Biochemist: The target is an AraC family transcriptional regulator from Gracilibacillus, possibly just one domain of it, and the binder is a nanobody.
Target: MSNYKILEKDAFRFIGFKTKLEGSVNIHAEEFSSQKTEFFKGIIHDGKMALLQPLSESKYGYGVVTTDKKTAYYYAGVRTTQKGIAGTEEVLFSGGKYLVLSDEGGLSRLAFDKLENQAFNQILTNDFEYTYNGKPIAEVLLNGNPADAEVEVWIPIE
Starting nanobody: DVQLVESGGGLVQPGGSLRLSCAYSGSTSSIAIVDWYRQAPGKERELVAGIFVGGTNYADSTNYADSVKGRFTISRDSAKNTVYLQMNSLKPEDTAVYYCNAIRMGVWSSTDYWGQGTQVTVSS

Predicted complex (target, then binder):
């Protein structure tokens, strides 16, 4: 049913533009969907993702969700070892195990929302041998086309 | 490159109906959003209704300005790359030039495409 894998990943570095998510402390809250859409749409429209493109280690675009227990934050950016530019912040992803879900065909935001729902409401439940460890979650657009997307969601687990 | 052809405008009495069409063609695989805007004389262009294209795996998502909810319906025929605006219960304040806007979205940048507009006049 769900197309998921458990993969060991090396640590990596992300940089991106940050926004605060309102209305919930839950990192996968459905009410964040429109906020994430409008933020990423604005970052692309304003040319800010284009500024990050030459710094990126890959063709992938990243959305990142973090929490500090009180507030959830969303980032739009890239994986890179290079220095950030004005207005960007760094997020460090730990080496270790990740739950990786994949989907394709359609609007990336809807795919990410579906995969995150599957992860938290169907897979990471009572009988699963791993749990979400509270660290940053990556939403990865693999093919550069958010309108007909190939996506992964990377959820750190322990 | 994306081309937009709007049609369906005209003169109608209050309470009447019109159906606007926006056919988009060219490099359409990256079109993520198709919107209808309107601009009345002396006013700023405003969003009327929008549709996020769901593709083969997801239903389209729609939204509406408060002033048209319940009266206007946006829909898409994916086989024809055409978006429709069904306008019912038309009022004099709906009089405006209606514009179709399509947005080609990529992860690094986006491009807006606009039609030339179609006049809707609710009899005055």
């Amino acid at each position: 049913m769900s197309n998921y894998k458990i993969l060991e990943k090396d640590a990596f570095r992300f940089i991106g533009f940050k926004t605060k998510l309102e209305g919930s402390v839950n990192i996968h809250a459905e009410e964040f969907s429109s906020q994430k859409t409008e933020f990423f749409k604005g970052i692309i429209h304003d040319g800010k993702m284009a500024l990050l493109q030459p710094l990126s280690e890959s063709k992938y675009g990243y959305g990142v969700v973090t929490t500090d227990k009180k507030t959830a934050y969303y980032y739009a950016g890239v994986r890179t070892t290079q220095k950030g530019i004005a207005g960007t912040e760094e997020v460090l992803f730990s080496g270790g195990k990740y739950l990786v879900l994949s989907d394709e065909g359609g609007l990336s935001r809807l795919a990410f929302d579906k995969l995150e729902n599957q992860a938290f409401n169907q897979i990471l439940t009572n009988d699963f041998e791993y749990t979400y460890n509270g660290k940053p979650i990556a939403e990865v657009l693999l093919n550069g086309n958010p309108a007909d997307a190939e996506v992964e969601v990377w959820i750190p687990i322990e | 490159d994306v081309q937009l052809v709007e049609s369906g405008g005209g003169l109608v009495q209050p309470g009447g109906s019109l159906r606007l069409s926006c056919a988009y063609s060219g490099s359409t695989s990256s079109i993520a959003i198709v919107d209808w805007y309107r601009q009345a004389p002396g006013k700023e262009r405003e969003l009327v209704a929008g549709i996020f294209v769901g593709g083969t795996n997801y239903a389209d998502s729609t939204n509406y300005a408060d002033s048209v909810k319940g009266r206007f319906t946006i829909s898409r025929d994916s086989a024809k790359n055409t978006v429709y605006l069904q306008m019912n219960s038309l009022k004099p304040e709906d009089t405006a030039v209606y514009y179709c806007n399509a947005i080609r979205m990529g992860v690094w940048s986006s491009t807006d495409y606009w039609g030339q507009g179609t006049q809707v006049t609710v009899s005055s």
Everything said here about structures and outcomes is computed, and none of it has been measured. Numbering runs sequentially along each chain. The first trial makes two mutations in the nanobody, Y58R in CDR2 and S110R in CDR3. What do the old residues do?

Structural biologist: Binder Y58 hydrogen-bonds to target D103 and packs against G106, L110, A111 and K114. Binder S110 only grazes I44 and H45. The pair is predicted to impair binding, so the baseline stays as it is. The variant has no reliable predicted placement, so there are no new contacts to read. One plausible reason is that arginine gives up tyrosine's aromatic ring and adds positive charge near K114.

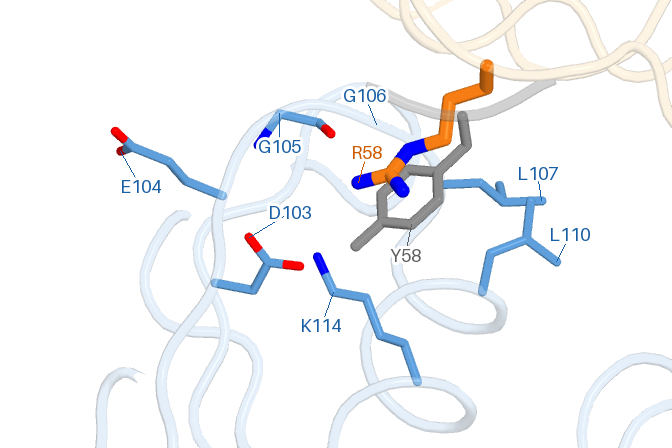
Close-up of Y58R laid onto the earlier design's pose, with the old side chain gray, the new one orange and target residues, including D103, L110 and K114, blue. Here and below, any dashes link polar atoms that lie close in one sampled model; the text follows the consensus of the predictions, so the two can differ.

Biochemist: The next trial pairs S29K in CDR1 with G106I in CDR3. What is there to replace?

Structural biologist: Very little. Binder S29 lies lightly against target N145, A147 and D148, and binder G106 against I44, G144 and P146. Together the mutations are predicted to be harmless but no help, and they are not carried forward. K29 keeps only a light touch on N145, and I106 makes the same slight contacts as the glycine. Binder F52 and V107 pick up packing on T37 and F40, yet the ranking does not move. Perhaps the added bulk simply finds little to bury against.

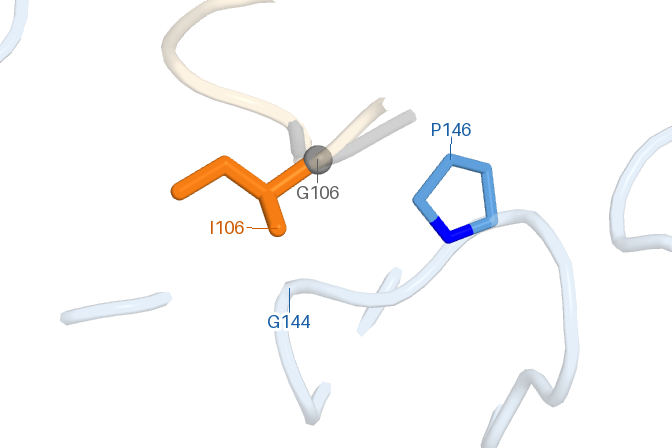
Close-up of binder G106I beside target G144 and P146.

Biochemist: I33Y comes next, a single mutation in CDR1. What does the isoleucine touch?

Structural biologist: Only K41 of the target, and weakly. I33Y is predicted to improve binding, and because it is tested alone, the gain belongs to it. Y33 packs on T37 and K41, although binder N57 loses a hydrogen bond to the backbone of G105. The larger aromatic side chain probably covers more of this helix surface. Y33 joins the baseline.

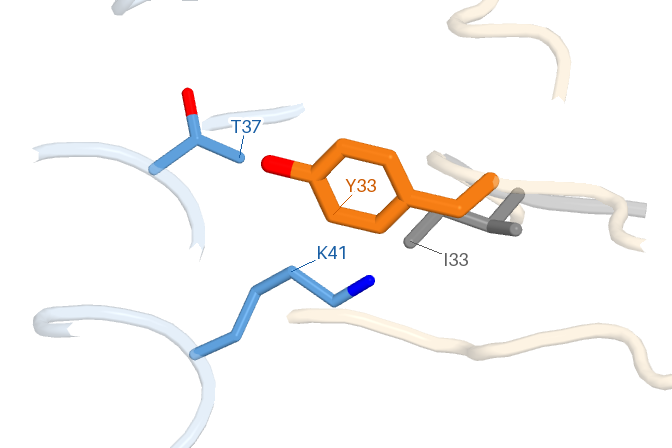
Close-up of binder I33Y with target T37 and K41.

Biochemist: On that baseline, a trial combines F52W in CDR2 with W108T in CDR3. Where do these two aromatics sit?

Structural biologist: Binder F52 packs on target L107. Binder W108 lies over M49, Q53 and V78, and its backbone hydrogen-bonds with that of A50. The double mutant ranks far lower and is dropped. It has no dependable predicted pose. Threonine is much smaller than tryptophan and may leave the M49 and V78 surface poorly covered, but the trial cannot separate that from the effect of F52W.

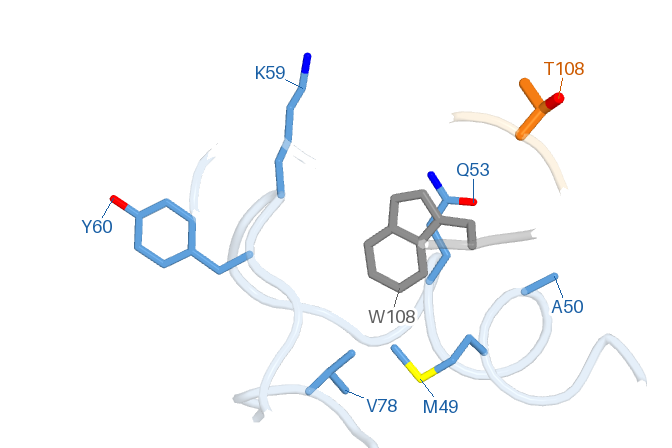
Close-up of W108T laid onto the earlier design's pose, with target M49, Q53 and V78 among the residues drawn.

Biochemist: Then D35L in CDR1 and M105L in CDR3. What are the originals doing?

Structural biologist: Binder D35 forms a salt bridge with target K41, and binder M105 packs on K41 and I44. Making both changes is expected to reduce affinity greatly, so the baseline holds. Again, no trustworthy pose emerges. Leucine carries no charge to pair with K41, which is a likely part of the loss. The share due to M105L is unknown.

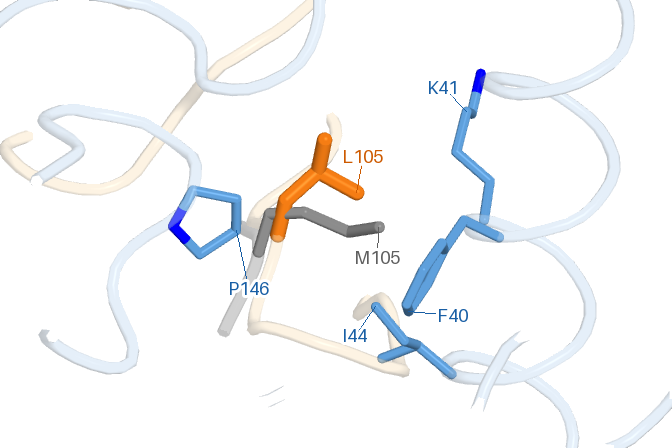
Close-up of M105L laid onto the earlier design's pose, with target F40, K41, I44 and P146.

Biochemist: The following trial brings I31L in CDR1 and F52G in CDR2. What is at stake?

Structural biologist: Binder I31 brushes target A147, while F52 packs on L107. This pair is predicted to improve binding by a wide margin, and both mutations enter the baseline. L31 touches A147 no more than isoleucine did, and G52 keeps only a faint contact with L107. Elsewhere, binder N63 gains a hydrogen bond to E38, a sensible polar match. That may contribute, but the contacts do not account for so large a gain, nor show which mutation drives it.

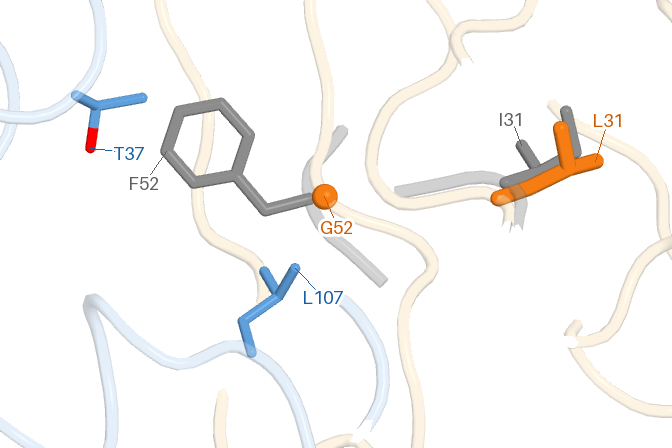
Close-up of binder F52G and I31L with target T37 and L107.

Biochemist: Next are S30N and Y33I, both in CDR1, the second restoring the starting residue. What does Y33 touch by now?

Structural biologist: It packs on target T37, K41 and L107, while binder S30 barely meets A147. The pair is predicted to be strongly harmful and is not kept. No firm pose is available for it. Losing the tyrosine ring is a reasonable suspect, in line with the single mutation I33Y, but S30N is untested on its own.

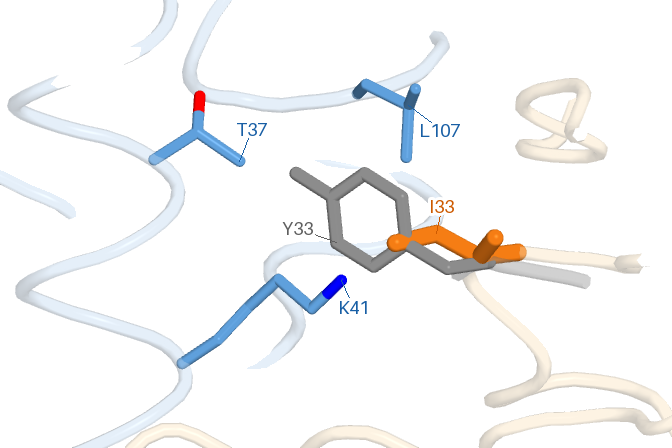
Close-up of binder Y33I with target T37, K41 and L107.

Biochemist: S30N returns, now with G54S in CDR2. What does G54 contribute?

Structural biologist: Only light contact with target G106, L107 and A147; binder S30 still just grazes A147. The combination ranks higher, and both mutations are carried forward. N30 hydrogen-bonds to N145. S54 packs on L107 and A147, and its side chain hydrogen-bonds to the backbone of A147. N63 also packs on S34, while binder A32 loses its packing on A147. Two small polar side chains finding polar partners would fit the gain, though their shares are unresolved.

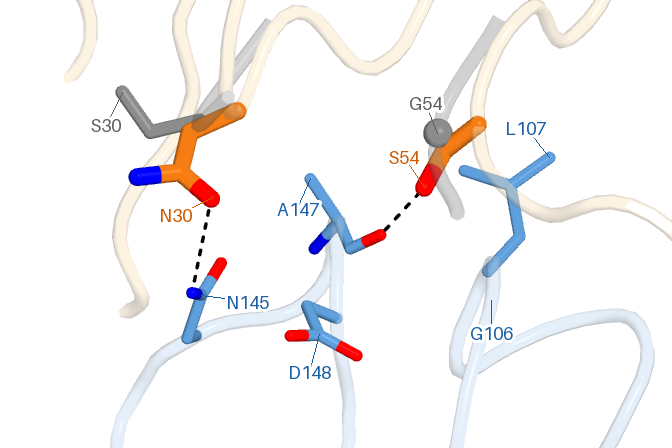
Close-up of binder G54S and S30N with target residues including L107, N145 and A147.

Biochemist: Now two CDR2 mutations, G52A and Y58F. How engaged are those positions in the current baseline?

Structural biologist: Both are quiet: binder G52 lightly touches target L107, and Y58 lightly touches L110. Even so, the pair is predicted to impair binding, and the baseline is unchanged. A52 behaves like the glycine, and F58 actually packs on L110, while N63 loses its packing on S34. The contacts explain little here. Phenylalanine does lack tyrosine's hydroxyl, which may matter in this partly polar area.

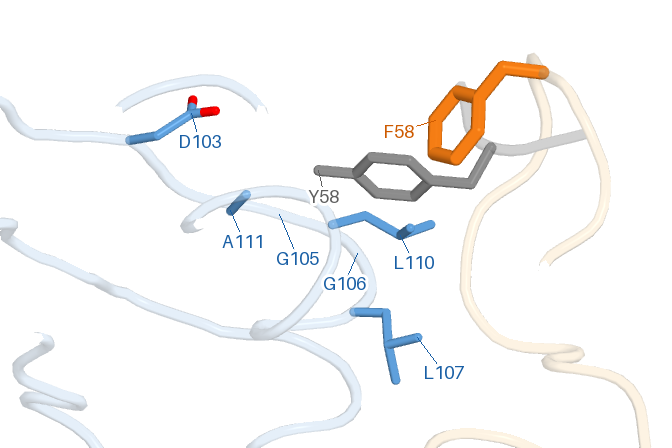
Close-up of binder Y58F with target residues including D103, L110 and A111.

Biochemist: A32Y in CDR1 is tried with V107T in CDR3. What does V107 hold?

Structural biologist: Binder V107 packs on target L141 and G144 and shares a backbone-to-backbone hydrogen bond with G144. Binder A32 only skims L107 and A147. The outcome is level with the baseline, so neither mutation is kept. Y32 packs on K41, L107, P146 and A147, and W108 adds K59. In exchange, T107 makes only loose contacts and loses the G144 hydrogen bond, and Y33 gives up K41 and L107. Gains and losses may roughly cancel, with the more polar threonine less suited to L141.

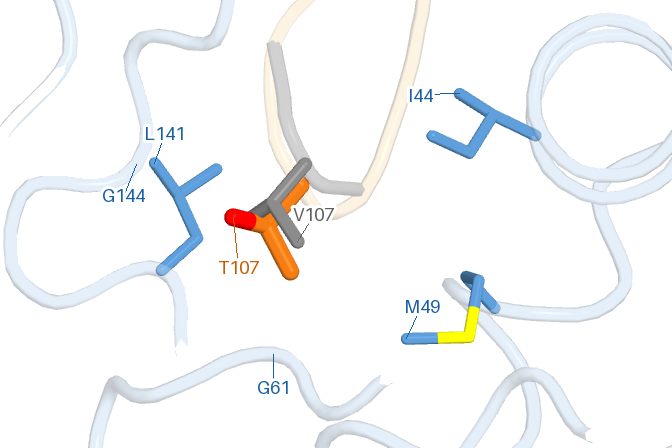
Close-up of binder V107T with target I44, M49, G61, L141 and G144.

Biochemist: The next trial has Y33E in CDR1 and S54G in CDR2. What do they replace?

Structural biologist: They replace the tyrosine packed on target T37, K41 and L107, and the serine that packs on L107 and A147 and hydrogen-bonds to the latter's backbone. The double mutant ranks much lower and is discarded. E33 does form a salt bridge with K41, but D35 loses its own, so the charge pairing is probably moved rather than added. G54 keeps only light contacts. Binder G55 gains a backbone hydrogen bond with A147, while S61 and N63 lose packing on L110 and S34.

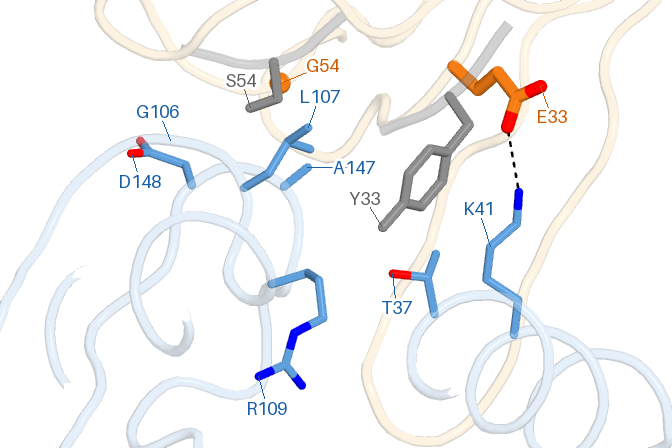
Close-up of binder S54G and Y33E with target residues including T37, K41, L107 and A147.

Biochemist: M105F and W108R then change two CDR3 residues. What do these cover?

Structural biologist: Binder M105 packs on target K41, I44 and P146, and W108 on M49, Q53 and V78. Together the mutations are expected to reduce affinity severely, and the baseline stands. The whole pose shifts: F105 packs on I27, F120 and Y132, and R108 forms a salt bridge with E30. The contacts of S54 with A147 disappear. A charged arginine is a poor substitute for tryptophan over M49 and V78, which may help explain the move.

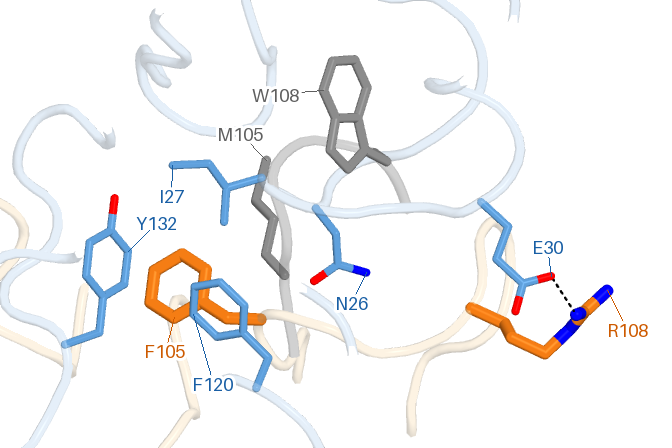
Close-up of M105F and W108R, with the old binder laid onto the new pose and target I27, E30, F120 and Y132 among the residues drawn.

Biochemist: Another trial joins Y33I in CDR1 to W108F in CDR3. Are the original contacts unchanged?

Structural biologist: Yes. Binder Y33 covers target T37, K41 and L107, and W108 covers M49, Q53 and V78. The pair is predicted to be very harmful, and it goes no further. Its placement is too uncertain to interpret. Both replacements are nonpolar but smaller, so lost coverage is the simplest inference, without saying which site matters more.

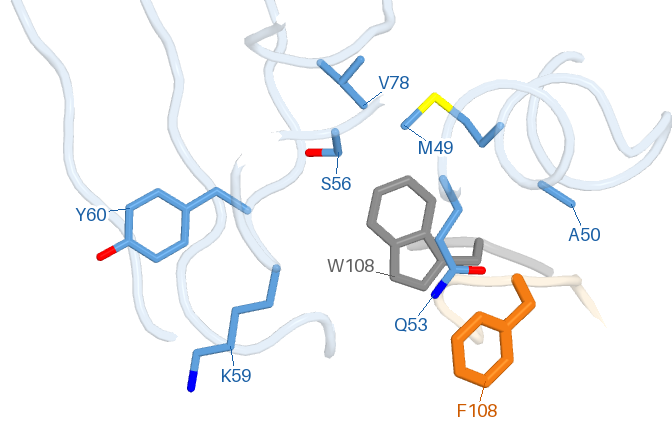
Close-up of W108F laid onto the earlier design's pose, with target M49, Q53 and V78 among the residues drawn.

Biochemist: What about D35W in CDR1 with D112S in CDR3?

Structural biologist: Binder D35 holds the salt bridge to target K41, and D112 hardly reaches H45. The change is predicted to impair binding drastically, leaving the baseline in place. There is no clear pose to inspect. Tryptophan, like leucine earlier, cannot offer K41 a negative charge. D112S may also contribute.

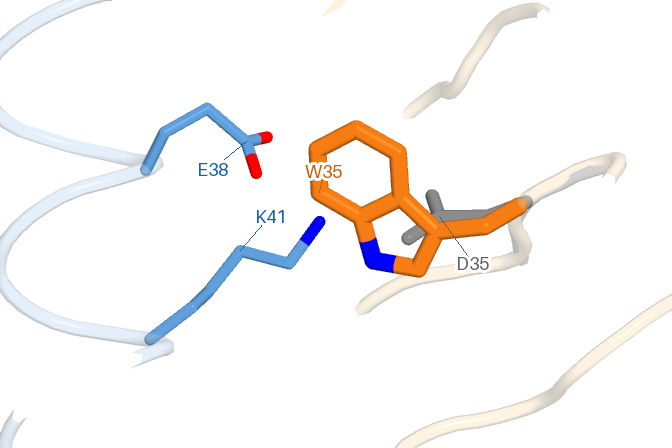
Close-up of D35W laid onto the earlier design's pose, with target E38 and K41.

Biochemist: T56S in CDR2 and G106Y in CDR3 follow. Do the old residues matter?

Structural biologist: Binder T56 has no stable target contact, and binder G106 only brushes I44, G144 and P146. The pair is predicted to be helpful, and both mutations join the baseline. S56 still has no lasting contact. Y106 packs on N145, and the Y58 side chain gains a hydrogen bond to the backbone of L110. The large tyrosine probably supplies surface that glycine lacks, though T56S is not tested separately.

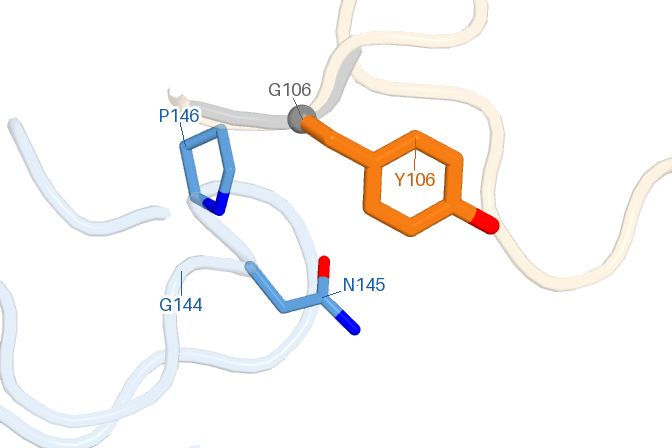
Close-up of binder G106Y with target G144, N145 and P146.

Biochemist: Finally, M105Q and V107L, both in CDR3. What do they disturb?

Structural biologist: Binder M105 packs on target K41, I44 and P146; V107 packs on L141 and G144 and hydrogen-bonds backbone to backbone with G144. The double mutant ranks far below the baseline and is rejected. Q105 loses K41 but keeps I44 and P146. L107 of the binder shifts to F40, G61 and L141 without the G144 hydrogen bond, and Y58 loses its bond to L110. A polar glutamine probably suits the I44 and P146 surface less well.

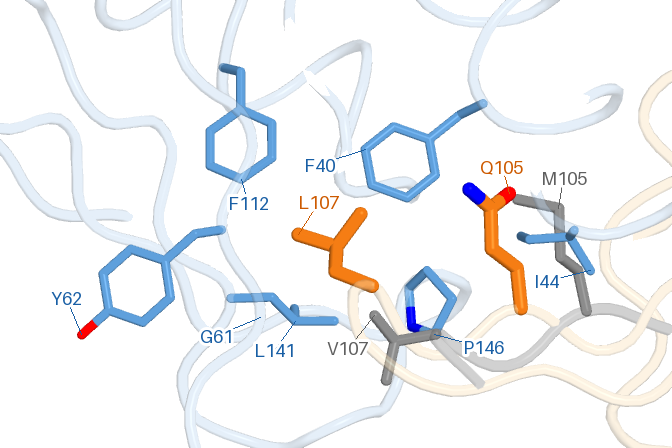
Close-up of binder V107L and M105Q with target residues including F40, I44, L141 and P146.

Biochemist: Which design is best overall?

Structural biologist: The one from the T56S and G106Y trial. It carries S30N, I31L, I33Y, F52G, G54S, T56S and G106Y, and is predicted to bind far better than the start.
Final nanobody: DVQLVESGGGLVQPGGSLRLSCAYSGSTSNLAYVDWYRQAPGKERELVAGIGVSGSNYADSTNYADSVKGRFTISRDSAKNTVYLQMNSLKPEDTAVYYCNAIRMYVWSSTDYWGQGTQVTVSS

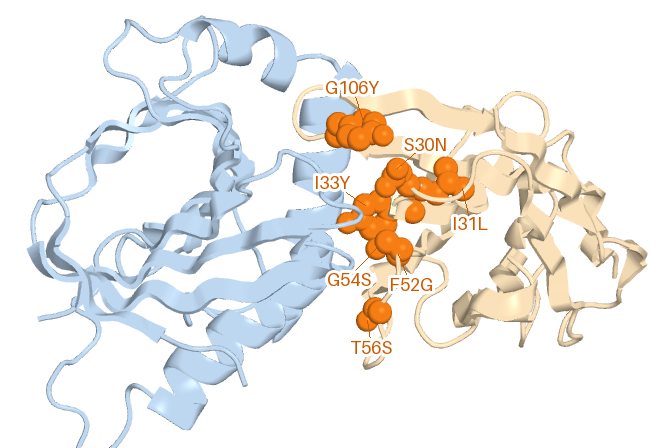
The whole final complex, with the target pale blue, the binder pale orange and the side chains that differ from the start as orange spheres.

Biochemist: So what does this target want from a binder?

Structural biologist: The predictions favor a tyrosine at binder position 33, over target T37, K41 and L107. This is the clearest lesson, since I33Y wins alone. They also favor an acid at 35 to pair with K41; both uncharged replacements fail, though always with a partner mutation.

In CDR3, they favor keeping tryptophan at 108 over M49, Q53 and V78, where threonine, arginine and phenylalanine all appear in losing pairs. Methionine at 105 suits K41, I44 and P146; leucine, phenylalanine and glutamine each fail in company, so being nonpolar is not enough. Valine at 107 fits beside L141 and G144, but threonine there is tolerated alongside A32Y. Tyrosine at 106 looks useful near N145, whereas isoleucine adds nothing.

In CDR2, glycine at 52, serine at 54 and tyrosine at 58 are the favored set, with N63 just beyond it reaching E38. Their separate contributions remain uncertain. What to avoid is shrinking or charging the aromatic at 108, removing the acid at 35, or assuming that a new contact, even a salt bridge, repays the loss of an established one.